# Fitting an antibody to a Nitrincola DUF1318 protein

The surface this antibody Fv covers on the DUF1318 domain-containing protein from Nitrincola is mostly helical, with positively charged arginines beside a patch of hydrophobic side chains. The structures and binding effects described here may be plausible, but all are computed and none is measured.

Target sequence: MLHSSQRYLWVLLLLLLSLPAWAQSLDQAKSQGLVGEQLNGYVGIVTRSPSNELRALVTDVNQKRRALYQRSAQDASVALDVFEARAGQRLQERARPGEYIQDANGQWRRK

Starting antibody: VH: QVQLVQSGAEVKKPGASVKVSCKASGYTFTIYDINWMRQAPGQGLEWMGWIDPESGEPTYADKFQGRVTFTLDTSISTAYMELSRLRSDDTAVYYCARTDIILNVVDYWGQGTLVTVSS VL: DVVMTQSPLSLPVTLGQPASISCRSSQSVTDFLGYSDLHWYLQKPGQSPQLLIYLASKRASGVPDRFSGSGSGTDFTLKISRVEAEDVGVYYCMQTRHLPYTFGQGTKLEIK

Computed backbone of the complex, before any changes:
């Protein structure tokens, strides 16, 4: 028998676990062809009809990436835009077969 | 503080397998690759491959393809390396180490695990 | 495979003297953005390797400024401006531009 505060904790945990499929996973969005890696190190939306949930995921990921890139470029004493281009190169190289990457012309292709 | 703590030394016979664990702490486990290296006694360092902790996707150096397997247990922030069909020239200290995937720099190493293969 | 060649392999040094270690790669390890994927490690006796210099010239956190790295393309140098007793060990260069990643053979620095 759970204490009432423990019941709220378990319910909150279960609610977090019940949202993993579409809103919680960049990897799932990539594997479904909804998003891809841009040359500038940020996720881009590939699908022509993105859901509000997908837009929120991409915004959140890119905000977290921007903060990391700013700190990392500062630590390495390199310009942010040069660091972002390196990140884009590395993330595109690590993309799995079938995931989208964007070329210099803005065109998406499957890897 | 970043730590990578490896399992203890092992003595194996030729033909056996060994599985080395690497428990990470002090950072977000899923945003750094885990690399595996080895160093035979009195010799230099040799890269064996890495595993991406977010996807679970391994990459193996060609020399070890077919004999090595990298796995993870993300619930306990632990990576594993299993090397099969051991030979006497597999005697080495085995290291796990993490890599910043953007800079591609191996920055922190485990303490090493001595694996001795002898009949 | 990219072959990394270090020189010298044995480096006896008097305390307080400068030291210099060369690392050459059989292929360029510098990318189109000018980053050199060349890193230097020190393995002190009985210890794991520790990062000293990354991207050819950037000092890792906590590394004294007497350590410096330079070079691009295929030729790289690690310098110690004034060797201290704690600098004893084996120095390795590592390239991470081409798979498989490869190390130099190591340079053993000793105090004479």
């Amino acid at each position: 028998m759970l204490h009432s505060s423990q019941r709220y904790l378990w319910v909150l945990l279960l609610l977090l676990l019940s949202l993993p499929a579409w809103a919680q996973s960049l990897d799932q969005a990539k594997s479904q062809g909804l998003v891809g890696e841009q040359l500038n190190g940020y996720v881009g939306i590939v699908t022509r009809s993105p859901s509000n949930e997908l837009r929120a995921l991409v915004t959140d990921v890119n905000q977290k990436r921007r903060a990391l890139y700013q700190r990392s470029a500062q630590d390495a004493s390199v310009a942010l835009d040069v660091f972002e281009a390196r990140a884009g190169q590395r993330l595109q190289e690590r993309a799995r077969p079938g995931e989208y990457i964007q070329d210099a012309n803005g065109q998406w292709r499957r890897k | 503080q970043v730590q990578l703590v490896q399992s203890g030394a092992e003595v194996k016979k030729p033909g056996a397998s060994v599985k080395v664990s690497c428990k990470a702490s002090g950072y977000t486990f899923t945003i750094y690759d885990i690399n595996w290296m080895r160093q035979a006694p009195g010799q230099g360092l040799e890269w064996m491959g890495w595993i991406d902790p977010e996807s679970g996707e391994p990459t193996y150096a060609d020399k070890f393809q077919g004999r090595v397997t990298f796995t993870l247990d993300t619930s306990i922030s632990t990576a594993y390396m299993e090397l099969s069909r051991l030979r006497s020239d597999d005697t080495a200290v085995y290291y796990c180490a993490r890599t910043d995937i953007i800079l591609n720099v191996v920055d922190y190493w485990g303490q090493g695990t001595l694996v001795t293969v002898s009949s | 495979d990219v072959v990394m060649t270090q020189s010298p392999l044995s480096l006896p040094v008097t305390l307080g003297q400068p030291a210099s270690i060369s690392c050459r790669s059989s292929q360029s390890v510098t990318d189109f953005l000018g980053y050199s994927d060349l890193h230097w490690y020190l393995q002190k006796p009985g210890q794991s390797p520790q990062l000293l210099i990354y991207l050819a010239s950037k000092r890792a956190s906590g590394v004294p400024d007497r350590f410096s790295g330079s070079g691009s393309g295929t030729d790289f140098t690690l310098k110690i401006s004034r060797v201290e007793a704690e600098d004893v060990g084996v120095y390795y260069c590592m390239q991470t531009r081409h798979l498989p990643y490869t190390f130099g053979q190591g340079t053993k620095l000793e105090i004479k």

Antibody residues are marked VH (heavy chain) or VL (light chain), and numbering is sequential along each chain. At the start, CDR-L1 surrounds target Arg86, CDR-H3 lies across target Phe83 and Arg90, and CDR-H1 and CDR-H2 meet target Arg94.

## The VL loops and CDR-H2

Trial 1. What happens on changing VL Tyr35 to Ile, VL Asp37 to Tyr and VL Lys58 to Leu?

Prediction: The effect is strongly negative compared with the starting design. Originally, VL Tyr35 rests against target Val82 and Arg86, VL Asp37 forms a salt bridge with that arginine, and VL Lys58 hydrogen-bonds to the backbone of target Ala76. The variant cannot be placed reliably on the target, perhaps because its new side chains cannot supply those polar interactions.

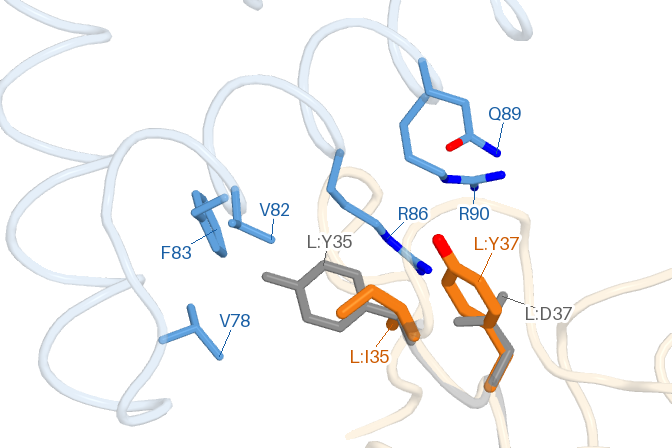
VL Tyr35 to Ile and Asp37 to Tyr, overlaid on the earlier pose, with old side chains gray, new ones orange and target residues, including Val82 and Arg86, blue. Only one of the repeated predictions is pictured each time, with dashes for its possible hydrogen bonds; a bond that most other predictions lack is treated as absent in the text.

Trial 2. How does the antibody fare with VH Trp50 to Glu, VH Glu54 to Arg and VL Asp31 to Gln?

Prediction: These changes have a negative effect. VH Glu54 sits near the like-charged target Asp27, so arginine looks attractive there, and VH Trp50 only grazes target Arg94. However, VL Asp31 gives up the charge that pairs with target Arg86, which may outweigh any benefit. The new contacts are too uncertain to tell.

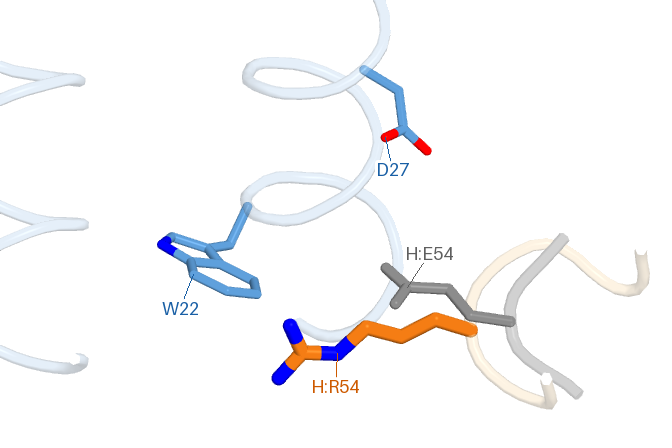
VH Glu54 to Arg, beside target Trp22 and Asp27.

## The hydrophobic patch and the rim

Trial 3. What follows from VH Ile102 to Tyr, VL Phe32 to Leu and VL Leu33 to His?

Prediction: The effect is roughly neutral, and the starting design remains the running best. VH Tyr102 keeps the isoleucine's packing against target Phe83, Ala87 and Leu91 and also reaches Leu68 and Tyr69, but loses the backbone hydrogen bond to target Arg86. VL residue 32 lets go of target Gln89, while VL residue 33 trades target Ala85 and Arg86 for Val82. Gains and losses may cancel.

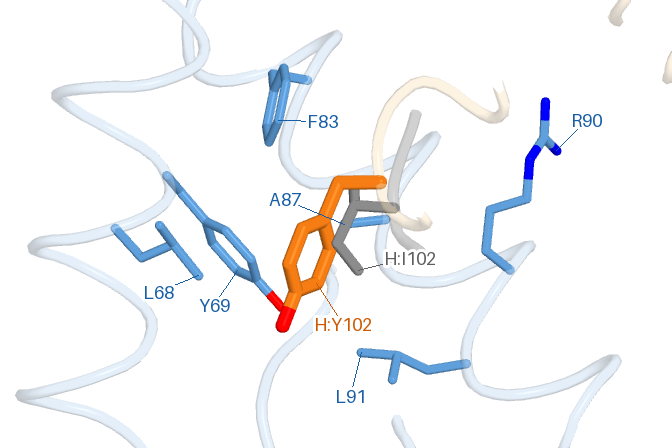
VH Ile102 to Tyr, among target Leu68, Tyr69, Phe83, Ala87 and Leu91.

Trial 4. What do VH Glu57 to Leu and VH Pro58 to Ile do in CDR-H2?

Prediction: Their effect is negative. VH Glu57 only brushes target Arg96, VH Pro58 has no lasting target contact, and the variant has no dependable placement. The contacts do not explain this result, though proline may help shape the loop.

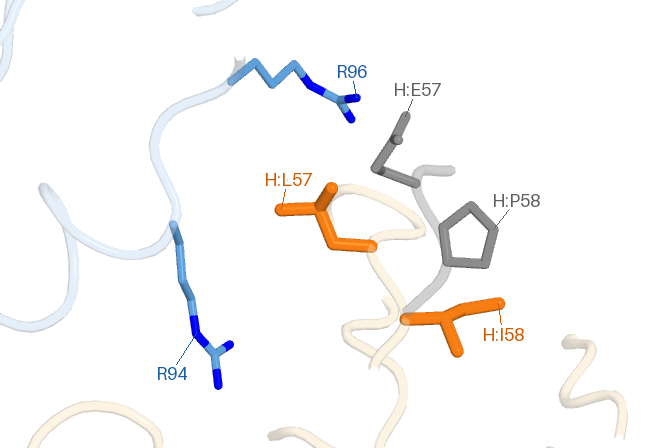
VH Glu57 to Leu and Pro58 to Ile, near target Arg94 and Arg96.

Trial 5. What about VL Lys58 to Met with VL Arg97 to Thr?

Prediction: A large negative effect follows. Methionine approaches lysine in length but lacks the amino group that bonds to the backbone of target Ala76. VL Arg97, in CDR-L3, only skims target Gln89 and Glu93. Either loss could matter, and the variant's position on the target is unresolved.

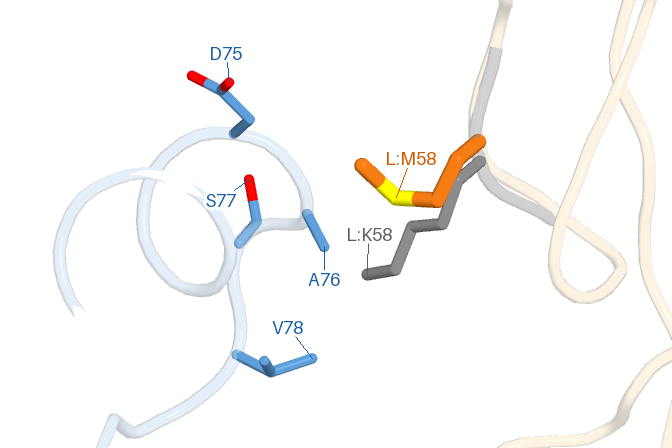
VL Lys58 to Met, overlaid on the earlier pose beside target Asp75, Ala76, Ser77 and Val78.

## Around target Arg94 and Arg86

Trial 6. Which way does the design move with VH Asp52 to Gln and VL Tyr35 to Phe?

Prediction: The effect is strongly positive, and both changes enter the running best. VH Gln52 replaces a salt bridge to target Arg94 with packing and a hydrogen bond to its backbone. VL Phe35 still lies against target Val82 and Arg86 and adds Val78, while VH Ser55 gains packing against target Arg96. A ring without a hydroxyl may suit the nonpolar valines better, although neither change is tested alone.

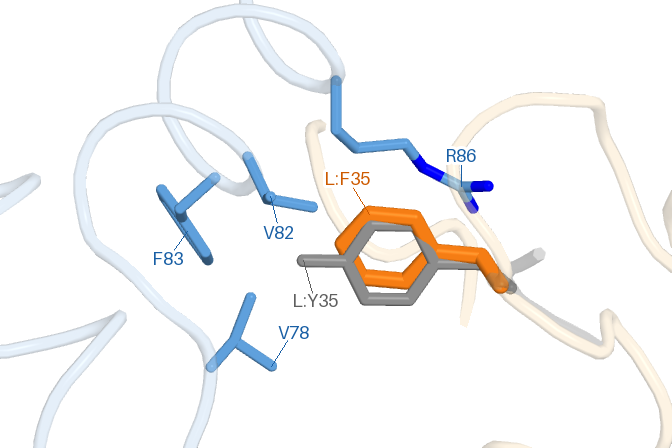
VL Tyr35 to Phe, with target Val78, Val82, Phe83 and Arg86.

Trial 7. From this design, what comes of VH Asp33 to Tyr and VH Leu103 to Ile?

Prediction: The pair has a strongly negative effect. In the running best, VH Asp33 forms a salt bridge with target Arg94, while VH Leu103 touches target Phe83 and makes a backbone hydrogen bond to target Arg86. Neither replacement holds a steady contact, and the antibody shifts, losing CDR-H2 packing against target Arg94 and Arg96. The missing charge or isoleucine's branching near the backbone could be responsible.

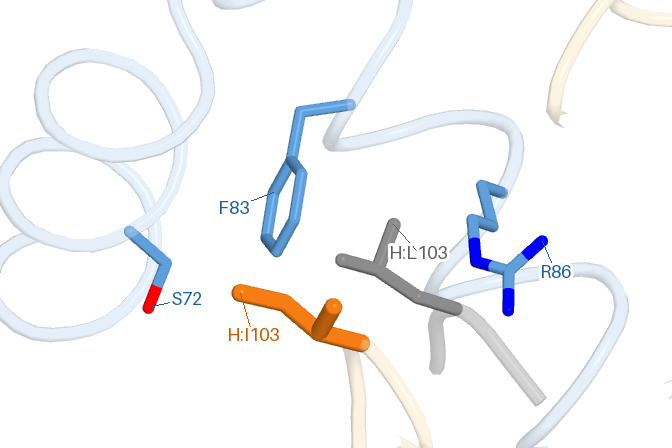
VH Leu103 to Ile, with target Ser72, Phe83 and Arg86.

Trial 8. How does CDR-L1 take VL Asp31 to Asn, VL Phe35 to Ala and VL Asp37 to Trp?

Prediction: The effect is negative by a wide margin. The aspartates that pair with target Arg86 give way to neutral residues, and alanine removes the ring lying against it and the nearby valines. No trustworthy arrangement emerges, plausibly because the arginine's pocket loses both charge and shape.

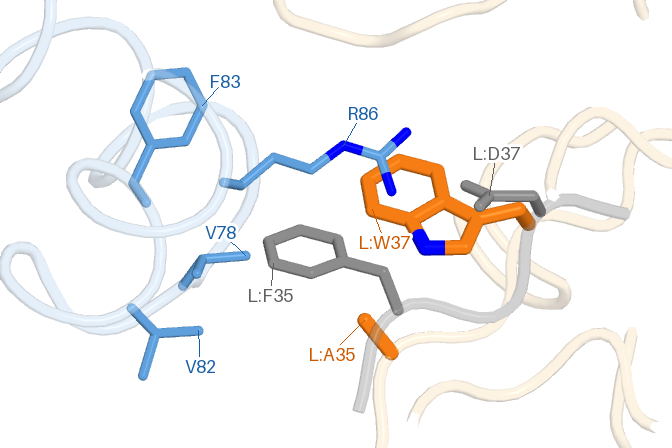
VL Phe35 to Ala and Asp37 to Trp, overlaid on the earlier pose near target Val78, Val82 and Arg86.

Trial 9. What results from VH Leu103 to Gln together with VL Asp31 to Gln?

Prediction: A strongly negative effect results. VH Gln103 preserves the leucine's contacts, whereas VL Gln31 exchanges the salt bridge to target Arg86 for packing and a hydrogen bond with target Gln89. Packing also disappears between VH Ile102 and target Arg86, and between VL Lys58 and target Ala76. A neutral hydrogen bond may be a poor substitute for the charge pair, and a polar amide may sit badly against target Phe83.

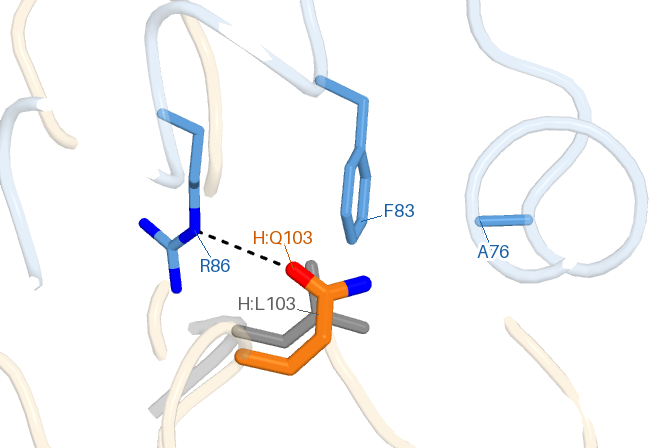
VH Leu103 to Gln, with target Ala76, Phe83 and Arg86.

Trial 10. Where do VL Asp31 to Tyr, VL Phe35 to Ile and VL Arg97 to His lead?

Prediction: Together they have a large negative effect. VL Arg97 has only a glancing contact with target Gln89, so the likelier causes are the lost acid and aromatic ring beside target Arg86. This remains an inference, since the modelled complex is uncertain.

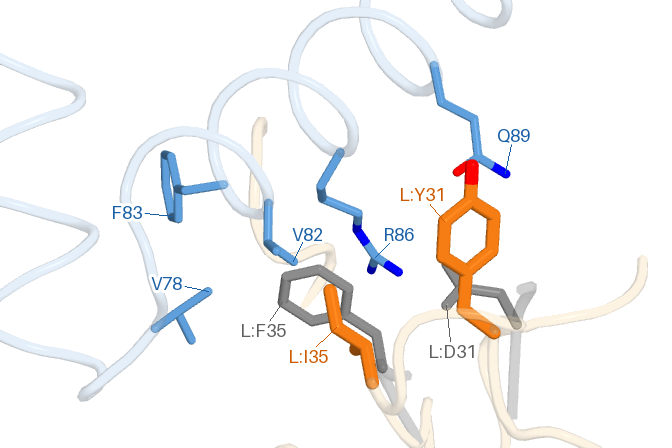
VL Phe35 to Ile and Asp31 to Tyr, overlaid on the earlier pose near target Val82, Arg86 and Gln89.

Trial 11. What is the effect of VH Trp50 to Glu, VL Leu33 to His and VL Asp37 to Gln?

Prediction: It is strongly negative. VH residue 50 has no stable target contact before or after. VL His33 stays against target Arg86, loses Ala85 and gains packing and a hydrogen bond with target Gln89. VL Gln37 hardly reaches target Arg86, so the lost salt bridge is a plausible cause, though removing the bulky VH tryptophan could also disturb the antibody itself.

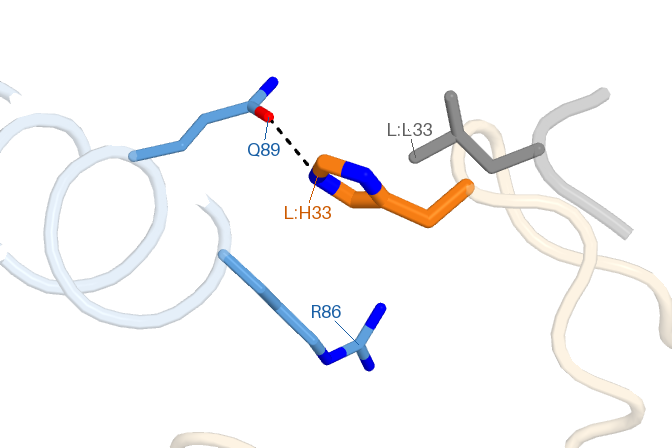
VL Leu33 to His beside target Arg86 and Gln89, with the old antibody overlaid on the new pose.

## CDR-H2 and the CDR3 loops

Trial 12. How do VH Gln52 to Asp, VH Glu57 to Gly and VL Tyr101 to Pro play out?

Prediction: The effect is positive, making this the running best. VH Asp52 restores the salt bridge to target Arg94. VH Gly57 drops faint contacts with target Arg96 and Pro97, and VL residue 101 has no persistent target contact in either form. The antibody shifts, so that VL Arg97 pairs with target Glu93 while nearing the like-charged Arg86 and Arg90, and VH Ile102 loses packing against target Arg86. Glycine and proline may act indirectly through loop shape, but their contributions cannot be separated from the aspartate's.

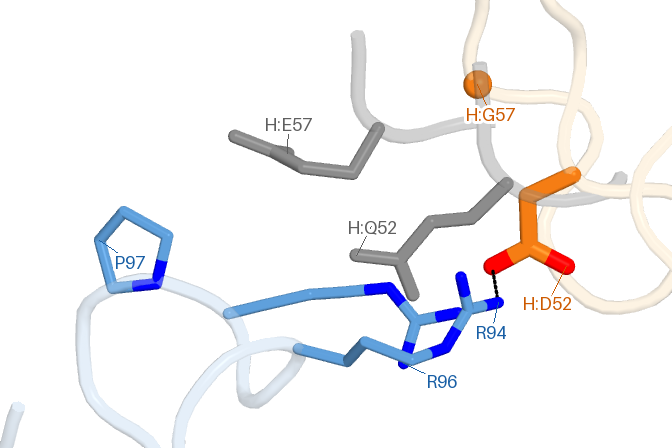
VH Gln52 to Asp and Glu57 to Gly, with target Arg94, Arg96 and Pro97.

Trial 13. What happens in CDR-H3 with VH Ile102 to Gln, VH Leu103 to Phe and VH Asn104 to Gln?

Prediction: The combined effect is strongly negative. VH Gln102 and Phe103 still touch the hydrophobic patch, and VH Gln104 still hydrogen-bonds to target Arg90. Yet the antibody moves, and the loop loses its backbone hydrogen bonds to target Arg86 and Arg90, along with packing against target Arg94. New contacts with target Leu26, Lys64 and Leu68 apparently do not compensate.

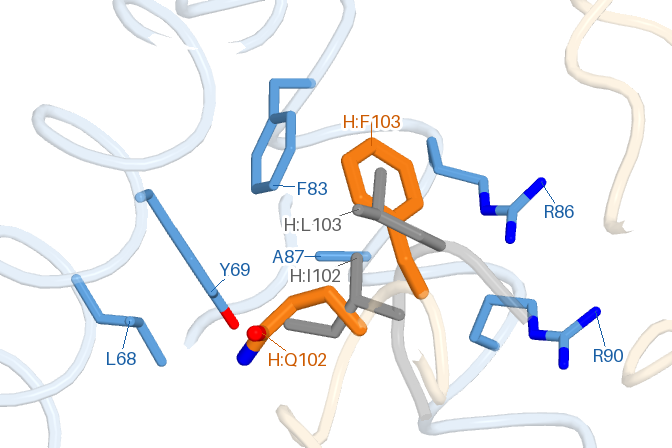
VH Ile102 to Gln and Leu103 to Phe, among target Tyr69, Phe83, Arg86 and Arg90.

Trial 14. How does the design respond to VL Asp37 to Ile and VL Arg97 to Lys?

Prediction: The effect is large and negative. Nonpolar VL Ile37 scarcely meets target Arg86, and the antibody shifts. VL Lys97 keeps a positive charge but no longer pairs with target Glu93. The lost salt bridges probably contribute, a reminder that conserving a charge need not conserve a contact.

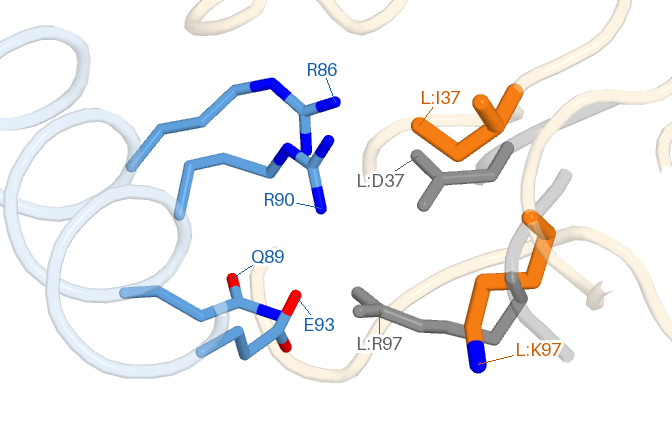
VL Arg97 to Lys and Asp37 to Ile, with target Arg86, Gln89, Arg90 and Glu93.

## The whole interface

The overall best design comes from trial 12 and is predicted to be far better than the start. It carries VH Glu57 to Gly, VL Tyr35 to Phe and VL Tyr101 to Pro, with VH residue 52 back at its original aspartate.

Final antibody: VH: QVQLVQSGAEVKKPGASVKVSCKASGYTFTIYDINWMRQAPGQGLEWMGWIDPESGGPTYADKFQGRVTFTLDTSISTAYMELSRLRSDDTAVYYCARTDIILNVVDYWGQGTLVTVSS VL: DVVMTQSPLSLPVTLGQPASISCRSSQSVTDFLGFSDLHWYLQKPGQSPQLLIYLASKRASGVPDRFSGSGSGTDFTLKISRVEAEDVGVYYCMQTRHLPPTFGQGTKLEIK

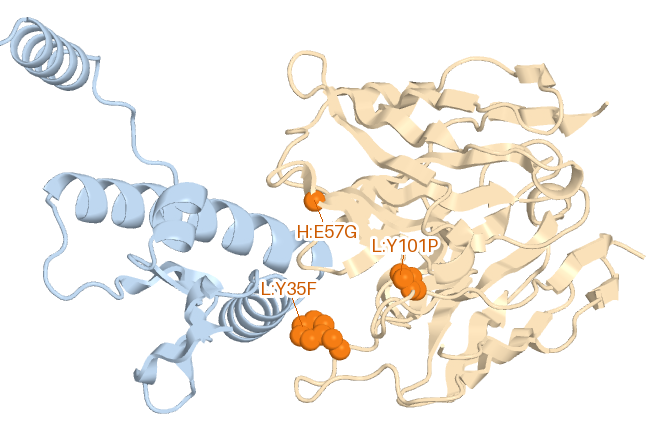
The final complex, with the target pale blue, the antibody pale orange and side chains that differ from the start as orange spheres.

The predictions favor acids facing the target's arginines: VL Asp31 and Asp37 at Arg86, and VH Asp33 at Arg94. Every trial replacing one of these fares worse, though always alongside other changes. VH position 52 is more permissive, with aspartate and glutamine each appearing in an improved design.

On the hydrophobic patch, they favor VL Phe35 against target Val78 and Val82, and nonpolar VH Ile102 and Leu103 against target Phe83, with tyrosine apparently tolerated at VH 102. CDR-H3 seems best seated when its backbone bonds to target Arg86 and Arg90, with VH Asn104 also engaging the latter. At the edges, the favored design keeps VL Lys58 at target Ala76 and VL Arg97 at target Glu93.

The predictions argue against neutralizing the acids around target Arg86, removing the ring at VL 35, or trading CDR-H3's backbone hydrogen bonds for packing elsewhere.